A minibinder against a Pseudomonas Knr4/Smi1-like protein

The target is a Knr4/Smi1-like domain-containing protein from Pseudomonas, or possibly one domain of it. The binding site combines helices, strands and, above all, loops.

Target sequence: MNPGLPISEADIEGLEAQVFCKLPLDFKLLYLTYNGGLPVREFWISDDNFEPIRVDDFKSISNIGATNVNETKYIGGCYKLMQEKNVLPCQLVPFASDEAGNFICMEAGTGRIIYFAVDTFQPDIDMHLNHINAQRIMSDSFGEFIKSLVDEDDVEY

Starting minibinder, 84 residues: PTVEEAEKLAKELIDKYGAEELIDILTEIAEKLDIPPAYSPHAWSIISDLQAIYDTGREPKYKRIVAVDLVRDYIMVIAAGLNS

Predicted structure:
């Protein structure tokens, strides 16, 4: 684990304001303990034949002023930039990514964990359809997502 | 370009520029090139991940491997956008 600087509930409330949604309790508790960093178990395995996903890093929540809110290592900065560039739909809050540059997001309102495969975008379809086609549900909650992670040695090919 | 050519260029860029300089260069390219809307978001997601990997506490060798893959993929996305 290599977390960012310790944060407070006020920092989390700042993020909630930035992304216009409330964050689930299990997410808040993890981040109050470890503000991002390297996962202990880093692979997500689907129930179907979808490829194993390696979680590269959990993004941190910023405890510094607004001047750095656009840095993509922070959840808020990544959210803002990805919204500005029409990468992510507004209900998806990116808290991690895989090695391919695809996002692992929390869906506002539901708390579901959504894999967003930007590399599926096609130039000949409407961007709304690209956003729909990029989404895959990983878990029903953040807690379930964390519990489902496995070590590389446990990945079956 | 071929995947092999893109990877060679990615290594050269990573060796030539520091992390901050490289991210600034890729950001400027993504902002200034007029590529189709479907390719531009992919380029931006790669820039985001490149910034994130450089900011991690992972070992330098691991960071380089991931950075090479990301920059290679960025080059392929830009080339595909320019040819579309």
């Amino acid at each position: 684990m290599n977390p960012g600087l310790p944060i407070s509930e006020a920092d989390i409330e700042g993020l909630e304001a930035q992304v216009f949604c409330k964050l689930p309790l299990d997410f808040k508790l993890l981040y109050l303990t470890y503000n991002g960093g390297l996962p202990v178990r880093e692979f997500w395995i689907s129930d179907d034949n979808f490829e194993p996903i390696r979680v590269d890093d959990f993004k941190s929540i910023s405890n510094i002023g607004a001047t750095n809110v656009n840095e993509t290592k922070y959840i808020g900065g990544c959210y803002k930039l990805m919204q500005e560039k029409n990468v992510l739909p507004c209900q998806l809050v990116p808290f991690a990514s895989d090695e391919a540059g695809n996002f692992i997001c929390m869906e506002a309102g539901t708390g579901r964990i959504i894999y967003f495969a930007v590399d599926t975008f096609q130039p000949d379809i409407d961007m709304h359809l690209n956003h729909i086609n990029a989404q895959r549900i990983m878990s029903d909650s953040f807690g379930e997502f964390i519990k489902s992670l496995v070590d590389e040695d446990d990945v079956e090919y | 370009p071929t995947v092999e050519e893109a990877e060679k260029l990615a290594k050269e860029l990573i060796d030539k520029y520091g992390a901050e300089e490289l991210i600034d260069i890729l950001t400027e390219i993504a902002e200034k090139l007029d590529i189709p809307p479907a390719y531009s978001p992919h380029a931006w997601s790669i820039i985001s991940d490149l910034q994130a990997i450089y900011d991690t506490g992972r070992e330098p060798k691991y960071k380089r491997i991931v950075a090479v893959d990301l920059v290679r993929d960025y080059i392929m996305v830009i080339a595909a956008g320019l040819n579309s």

On the target, the site includes the nonpolar Val87, Phe103, Val118, Phe121 and Pro123, the acidic Glu42, Asp56, Asp57 and Glu99, and the basic Arg54 and Lys85. The binder meets it with helix 3, helix 4 and the loop between them. All structures and binding outcomes here are computed predictions, not measurements. Each mutant is compared with the parent sequence, the best design up to that point.

1. The first mutant has glutamine in place of Trp44 and serine in place of Asp55, both in binder helix 3. The tryptophan rests against target Lys85, and the aspartate against target Lys73. Predicted binding deteriorates, and neither edit is kept. No reliable pose emerges. Losing the broad indole surface may matter, but this pair alone cannot apportion the blame.

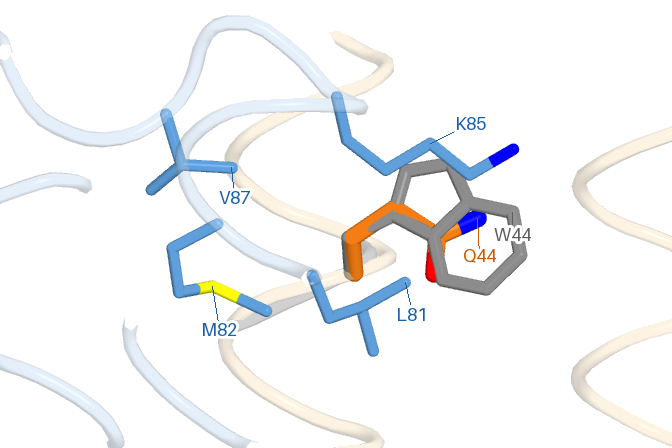
Glutamine (orange) in place of Trp44 (gray), laid onto the parent's pose, with target Leu81, Met82, Lys85 and Val87 in blue. These views use one predicted model apiece and draw its polar contacts as dashes; only those that persist from model to model count as bonds in the text.

2. Glutamate in place of Trp44 changes only the binder residue lying against target Lys85. The edit appears to hurt predicted binding and is dropped. The complex cannot be modelled with confidence. Although glutamate could pair with lysine, the result suggests that a ring along the lysine's hydrocarbon stem is worth more than an opposite charge.

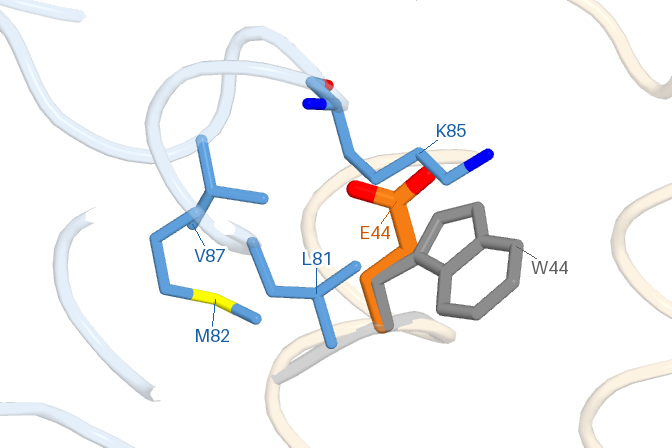
Glutamate in place of Trp44, laid onto the parent's pose, with target Leu81, Met82, Lys85 and Val87.

3. This mutant has alanine in place of Pro41 in helix 3 and arginine in place of Ile65 in helix 4. The proline touches target Asn86, Val87 and Phe121, while the isoleucine has no steady partner. The mutant is predicted to bind far better and becomes the parent sequence. Ala41 retains target Val87 and Phe121, and Arg65 forms a salt bridge with target Glu99, despite lying near target Arg54. Binder Pro37, Ala38 and Leu70 gain contacts with target Met127, Phe121 and Ala100, respectively. Closer seating of helix 3 and the new charge pair could both contribute, but neither edit is tested alone.

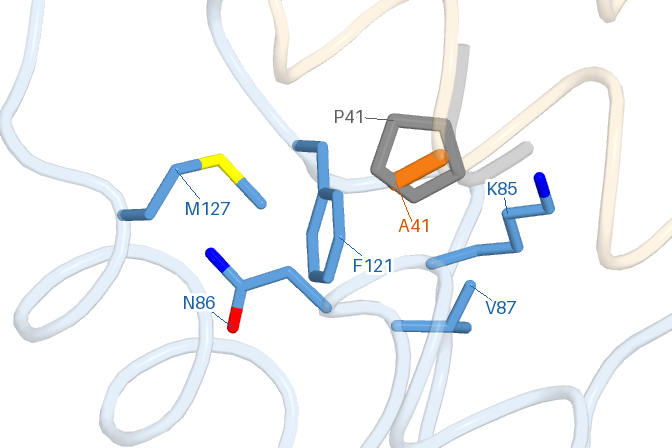
Alanine in place of Pro41, with target Asn86, Val87, Phe121 and Met127.

4. Lysine in place of His42 alters a helix 3 residue that touches target Val118 and Asp119. In the modelled complex, the mutant binds about as favorably as the parent sequence, which stays. Lysine keeps both contacts and reaches target Phe121, hydrogen-bonding to its backbone, while binder Ser48 loses target Met82. Gain and loss may cancel.

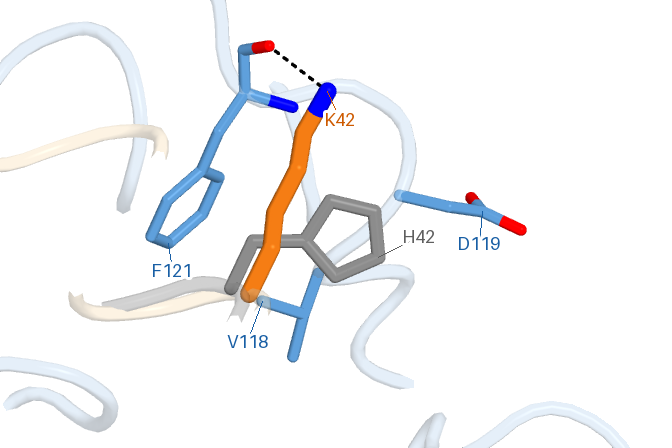
Lysine in place of His42, with target Val118, Asp119 and Phe121.

5. Phenylalanine in place of Ala41 puts a ring where the binder's methyl group meets target Val87 and Phe121. The binder is expected to hold on far more loosely than the parent sequence does, so alanine remains. No dependable pose is found, plausibly because the ring lacks room.

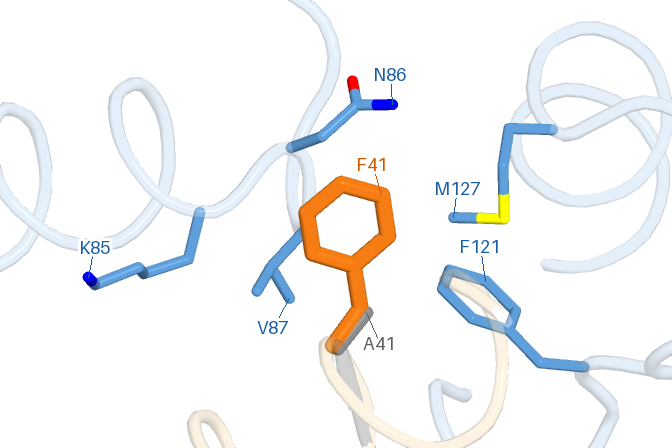
Phenylalanine in place of Ala41, laid onto the parent's pose, with target Asn86, Val87 and Phe121.

6. Methionine in place of Ser45 lengthens a helix 3 side chain that lies against target Phe103 and Val118. Computed binding remains comparable, and the edit is not retained. Methionine keeps those neighbors and adds target Gly101, but binder Asp49 loses its hydrogen bond to that glycine's backbone. The position seems to accept extra bulk without net benefit.

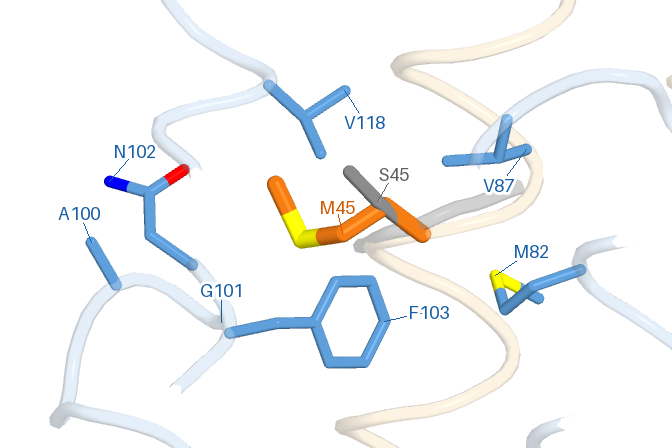
Methionine in place of Ser45, with target Gly101, Phe103 and Val118.

7. Lysine in place of Ala38 falls early in helix 3, where alanine touches target Phe121, Gln122 and Pro123. The edit seems to weaken predicted binding and is set aside. Lysine preserves these contacts, but binder Ser48 and Gln51 lose hydrogen bonds to target Thr72, while binder Ile47 and Gln51 pick up target Val69 and Asn70. The long side chain may shift the helix, at a cost farther along it.

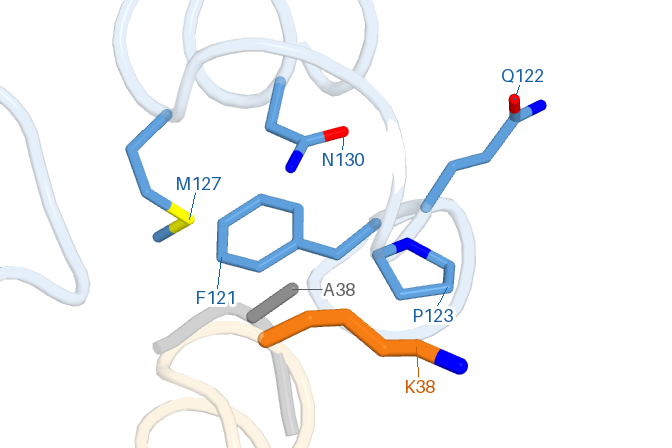
Lysine in place of Ala38, with target Phe121, Gln122 and Pro123.

8. Leucine in place of Ala41 offers a branched aliphatic group to the alanine's partners, target Val87 and Phe121. The mutant is predicted to bind far worse and is discarded. It has no trustworthy pose. Since leucine and phenylalanine both suit nonpolar surroundings, size is the likelier obstacle.

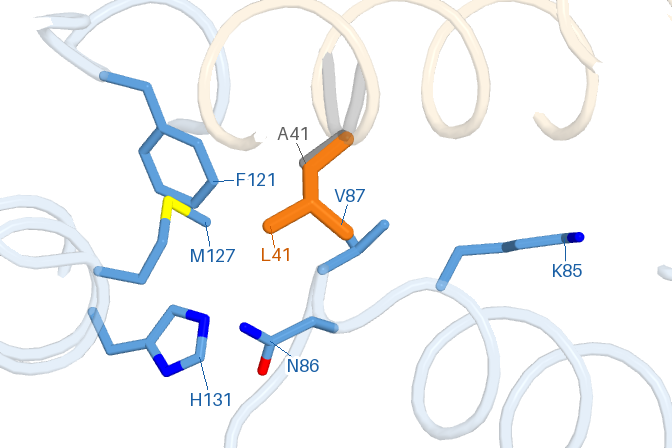
Leucine in place of Ala41, laid onto the parent's pose, with target Val87, Phe121 and Met127.

9. Serine in place of Thr56 removes a methyl group from the binder loop, where threonine touches target Asp57. In the computed complex, the mutant binds more favorably than the parent sequence and replaces it. Serine touches the same aspartate, so the contacts do not explain the gain.

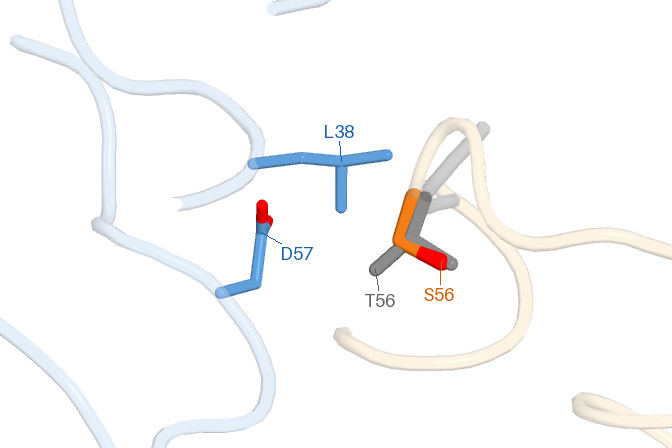
Serine in place of Thr56, with target Leu38 and Asp57.

10. Histidine in place of Thr27 changes a residue of binder helix 2 that has no steady target contact. The binder's predicted hold is far looser than that of the parent sequence, and threonine stays. The pose is too uncertain to supply an explanation, though the larger ring might disturb the packing of the binder's own helices.

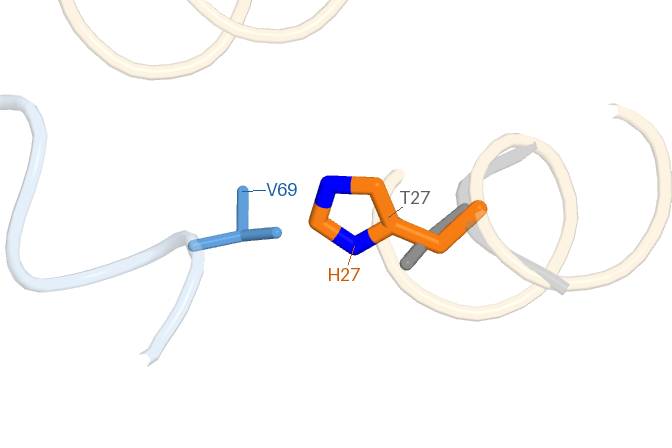
Histidine in place of Thr27, laid onto the parent's pose, with target Val69.

11. Serine in place of Ala38 adds a hydroxyl where the binder meets target Phe121, Gln122 and Pro123. Predicted binding is little changed, and the parent sequence stands. Of these partners serine keeps only Phe121, and binder Asp49 now lies near the like-charged target Asp98. Compared with lysine, a small side chain appears easier to accommodate here, even with less contact.

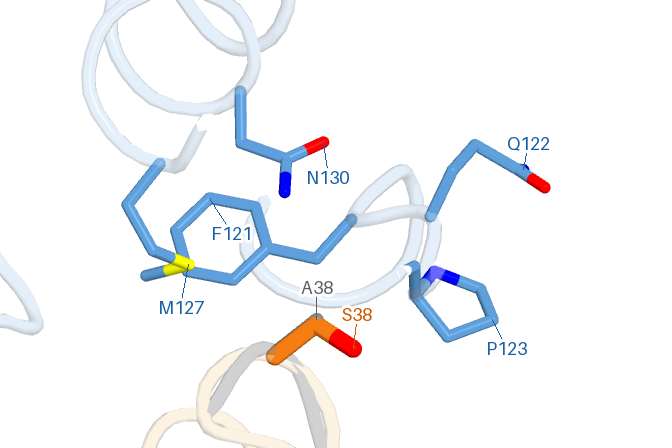
Serine in place of Ala38, with target Phe121, Gln122 and Pro123.

12. Arginine in place of Ala41 brings a long, charged side chain to the binder's contact with target Val87 and Phe121. The edit appears to hurt modelled binding severely and is rejected. No convincing pose results. Burying a charge may add a penalty, but crowding would account for arginine, leucine and phenylalanine alike.

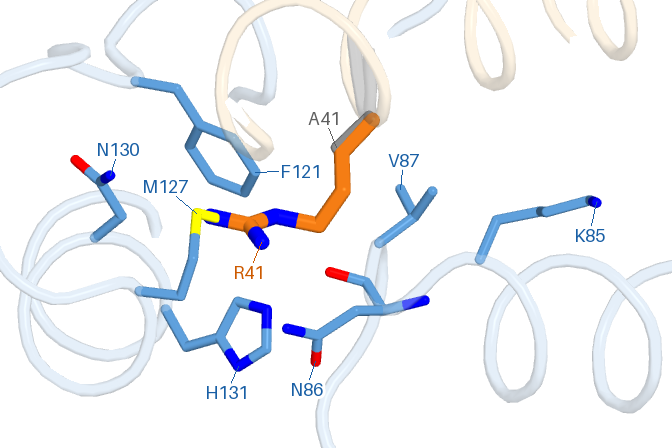
Arginine in place of Ala41, laid onto the parent's pose, with target Val87, Phe121 and Met127.

13. Valine in place of Arg58 shortens a side chain in the binder loop. The arginine forms a salt bridge with target Glu42, hydrogen-bonds to the backbone of target Val55 and Asp56, touches target Leu38 and lies near target Arg54. The mutant is computed to bind far worse and is not kept. Its placement on the target is unresolved. Valine has neither the charge nor the side-chain hydrogen-bond donors of arginine, so the loop probably loses an anchor.

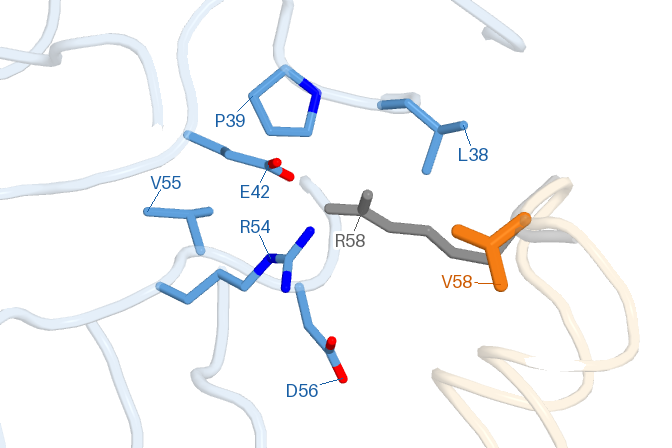
Valine in place of Arg58, laid onto the parent's pose, with target Leu38, Glu42, Val55 and Asp56.

14. Glycine in place of Asp49 removes a carboxylate from helix 3. The aspartate hydrogen-bonds to target Ser97 and the backbone of target Gly101, rests on that glycine, and sits near target Asp56. In the modelled complex, the mutant binds more favorably and becomes the parent sequence. Gly49 only grazes target Gly101. Binder Arg58 gains a salt bridge with target Asp56, while binder His42, Asp55 and Arg58 lose contact with target Val118, Lys73 and Leu38, respectively. Relief of charge repulsion probably outweighs the lost hydrogen bonds.

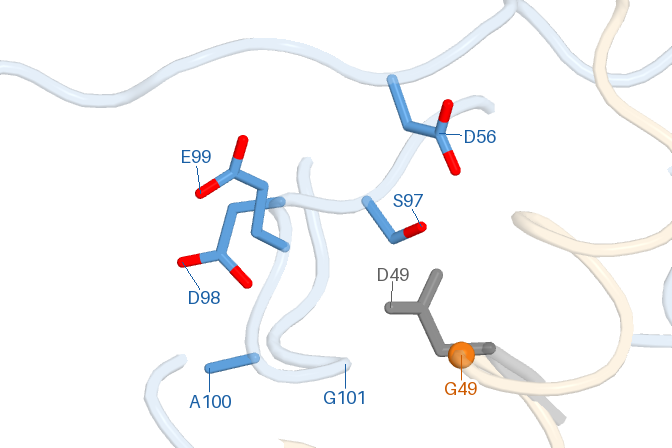
Glycine in place of Asp49, with target Asp56, Ser97, Asp98 and Gly101.

15. Arginine in place of His42 extends a binder residue that now touches only target Asp119. The binder is predicted to hold on about as tightly as the parent sequence does, so histidine stays. Arginine contacts target Val118, Asp119 and Phe121, and binder Arg58 regains target Leu38. As with lysine, the added contact may merely offset the cost of ordering a flexible side chain.

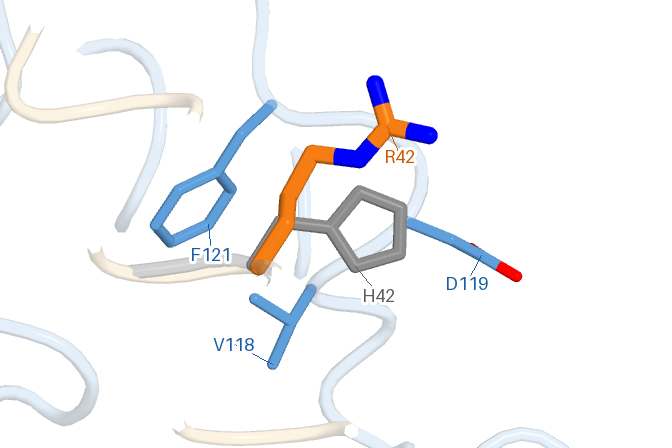
Arginine in place of His42, with target Val118, Asp119 and Phe121.

The best design overall is mutant 14, which carries Ala41, Gly49, Ser56 and Arg65. Its predicted binding is far better than that of the start, and its interface is modelled with confidence.

Final sequence: PTVEEAEKLAKELIDKYGAEELIDILTEIAEKLDIPPAYSAHAWSIISGLQAIYDSGREPKYKRRVAVDLVRDYIMVIAAGLNS

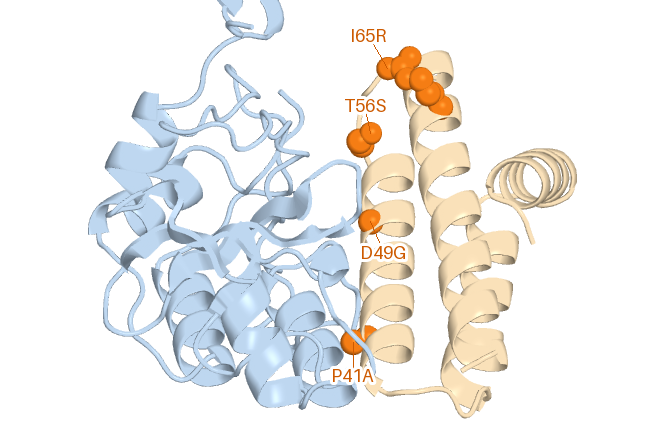
The final complex, with the target in pale blue, the binder in pale orange and the side chains that differ from the start as orange spheres.

The predictions favor a binder whose helix 3 lies close against the target's nonpolar surface. Binder position 41 calls for a small side chain such as alanine against target Val87 and Phe121, and position 44 for tryptophan against target Leu81 and Lys85. Position 38 accepts alanine or serine. Positions 42 and 45 tolerate the longer side chains tried, without predicted gain.

Toward the acidic part of the site, the predictions favor arginine at binder position 58, paired with target Glu42 and Asp56, along with glycine over aspartate at 49 and serine over threonine at 56. In helix 4, binder Tyr62 and Val66 meet target Glu99, and binder Leu70 meets target Ala100. Binder Arg65 has no separately established benefit, and its salt bridge is absent from the final model. The binder changes to avoid are bulk at 41, lysine at 38, histidine at 27, and the loss of Trp44 or Arg58.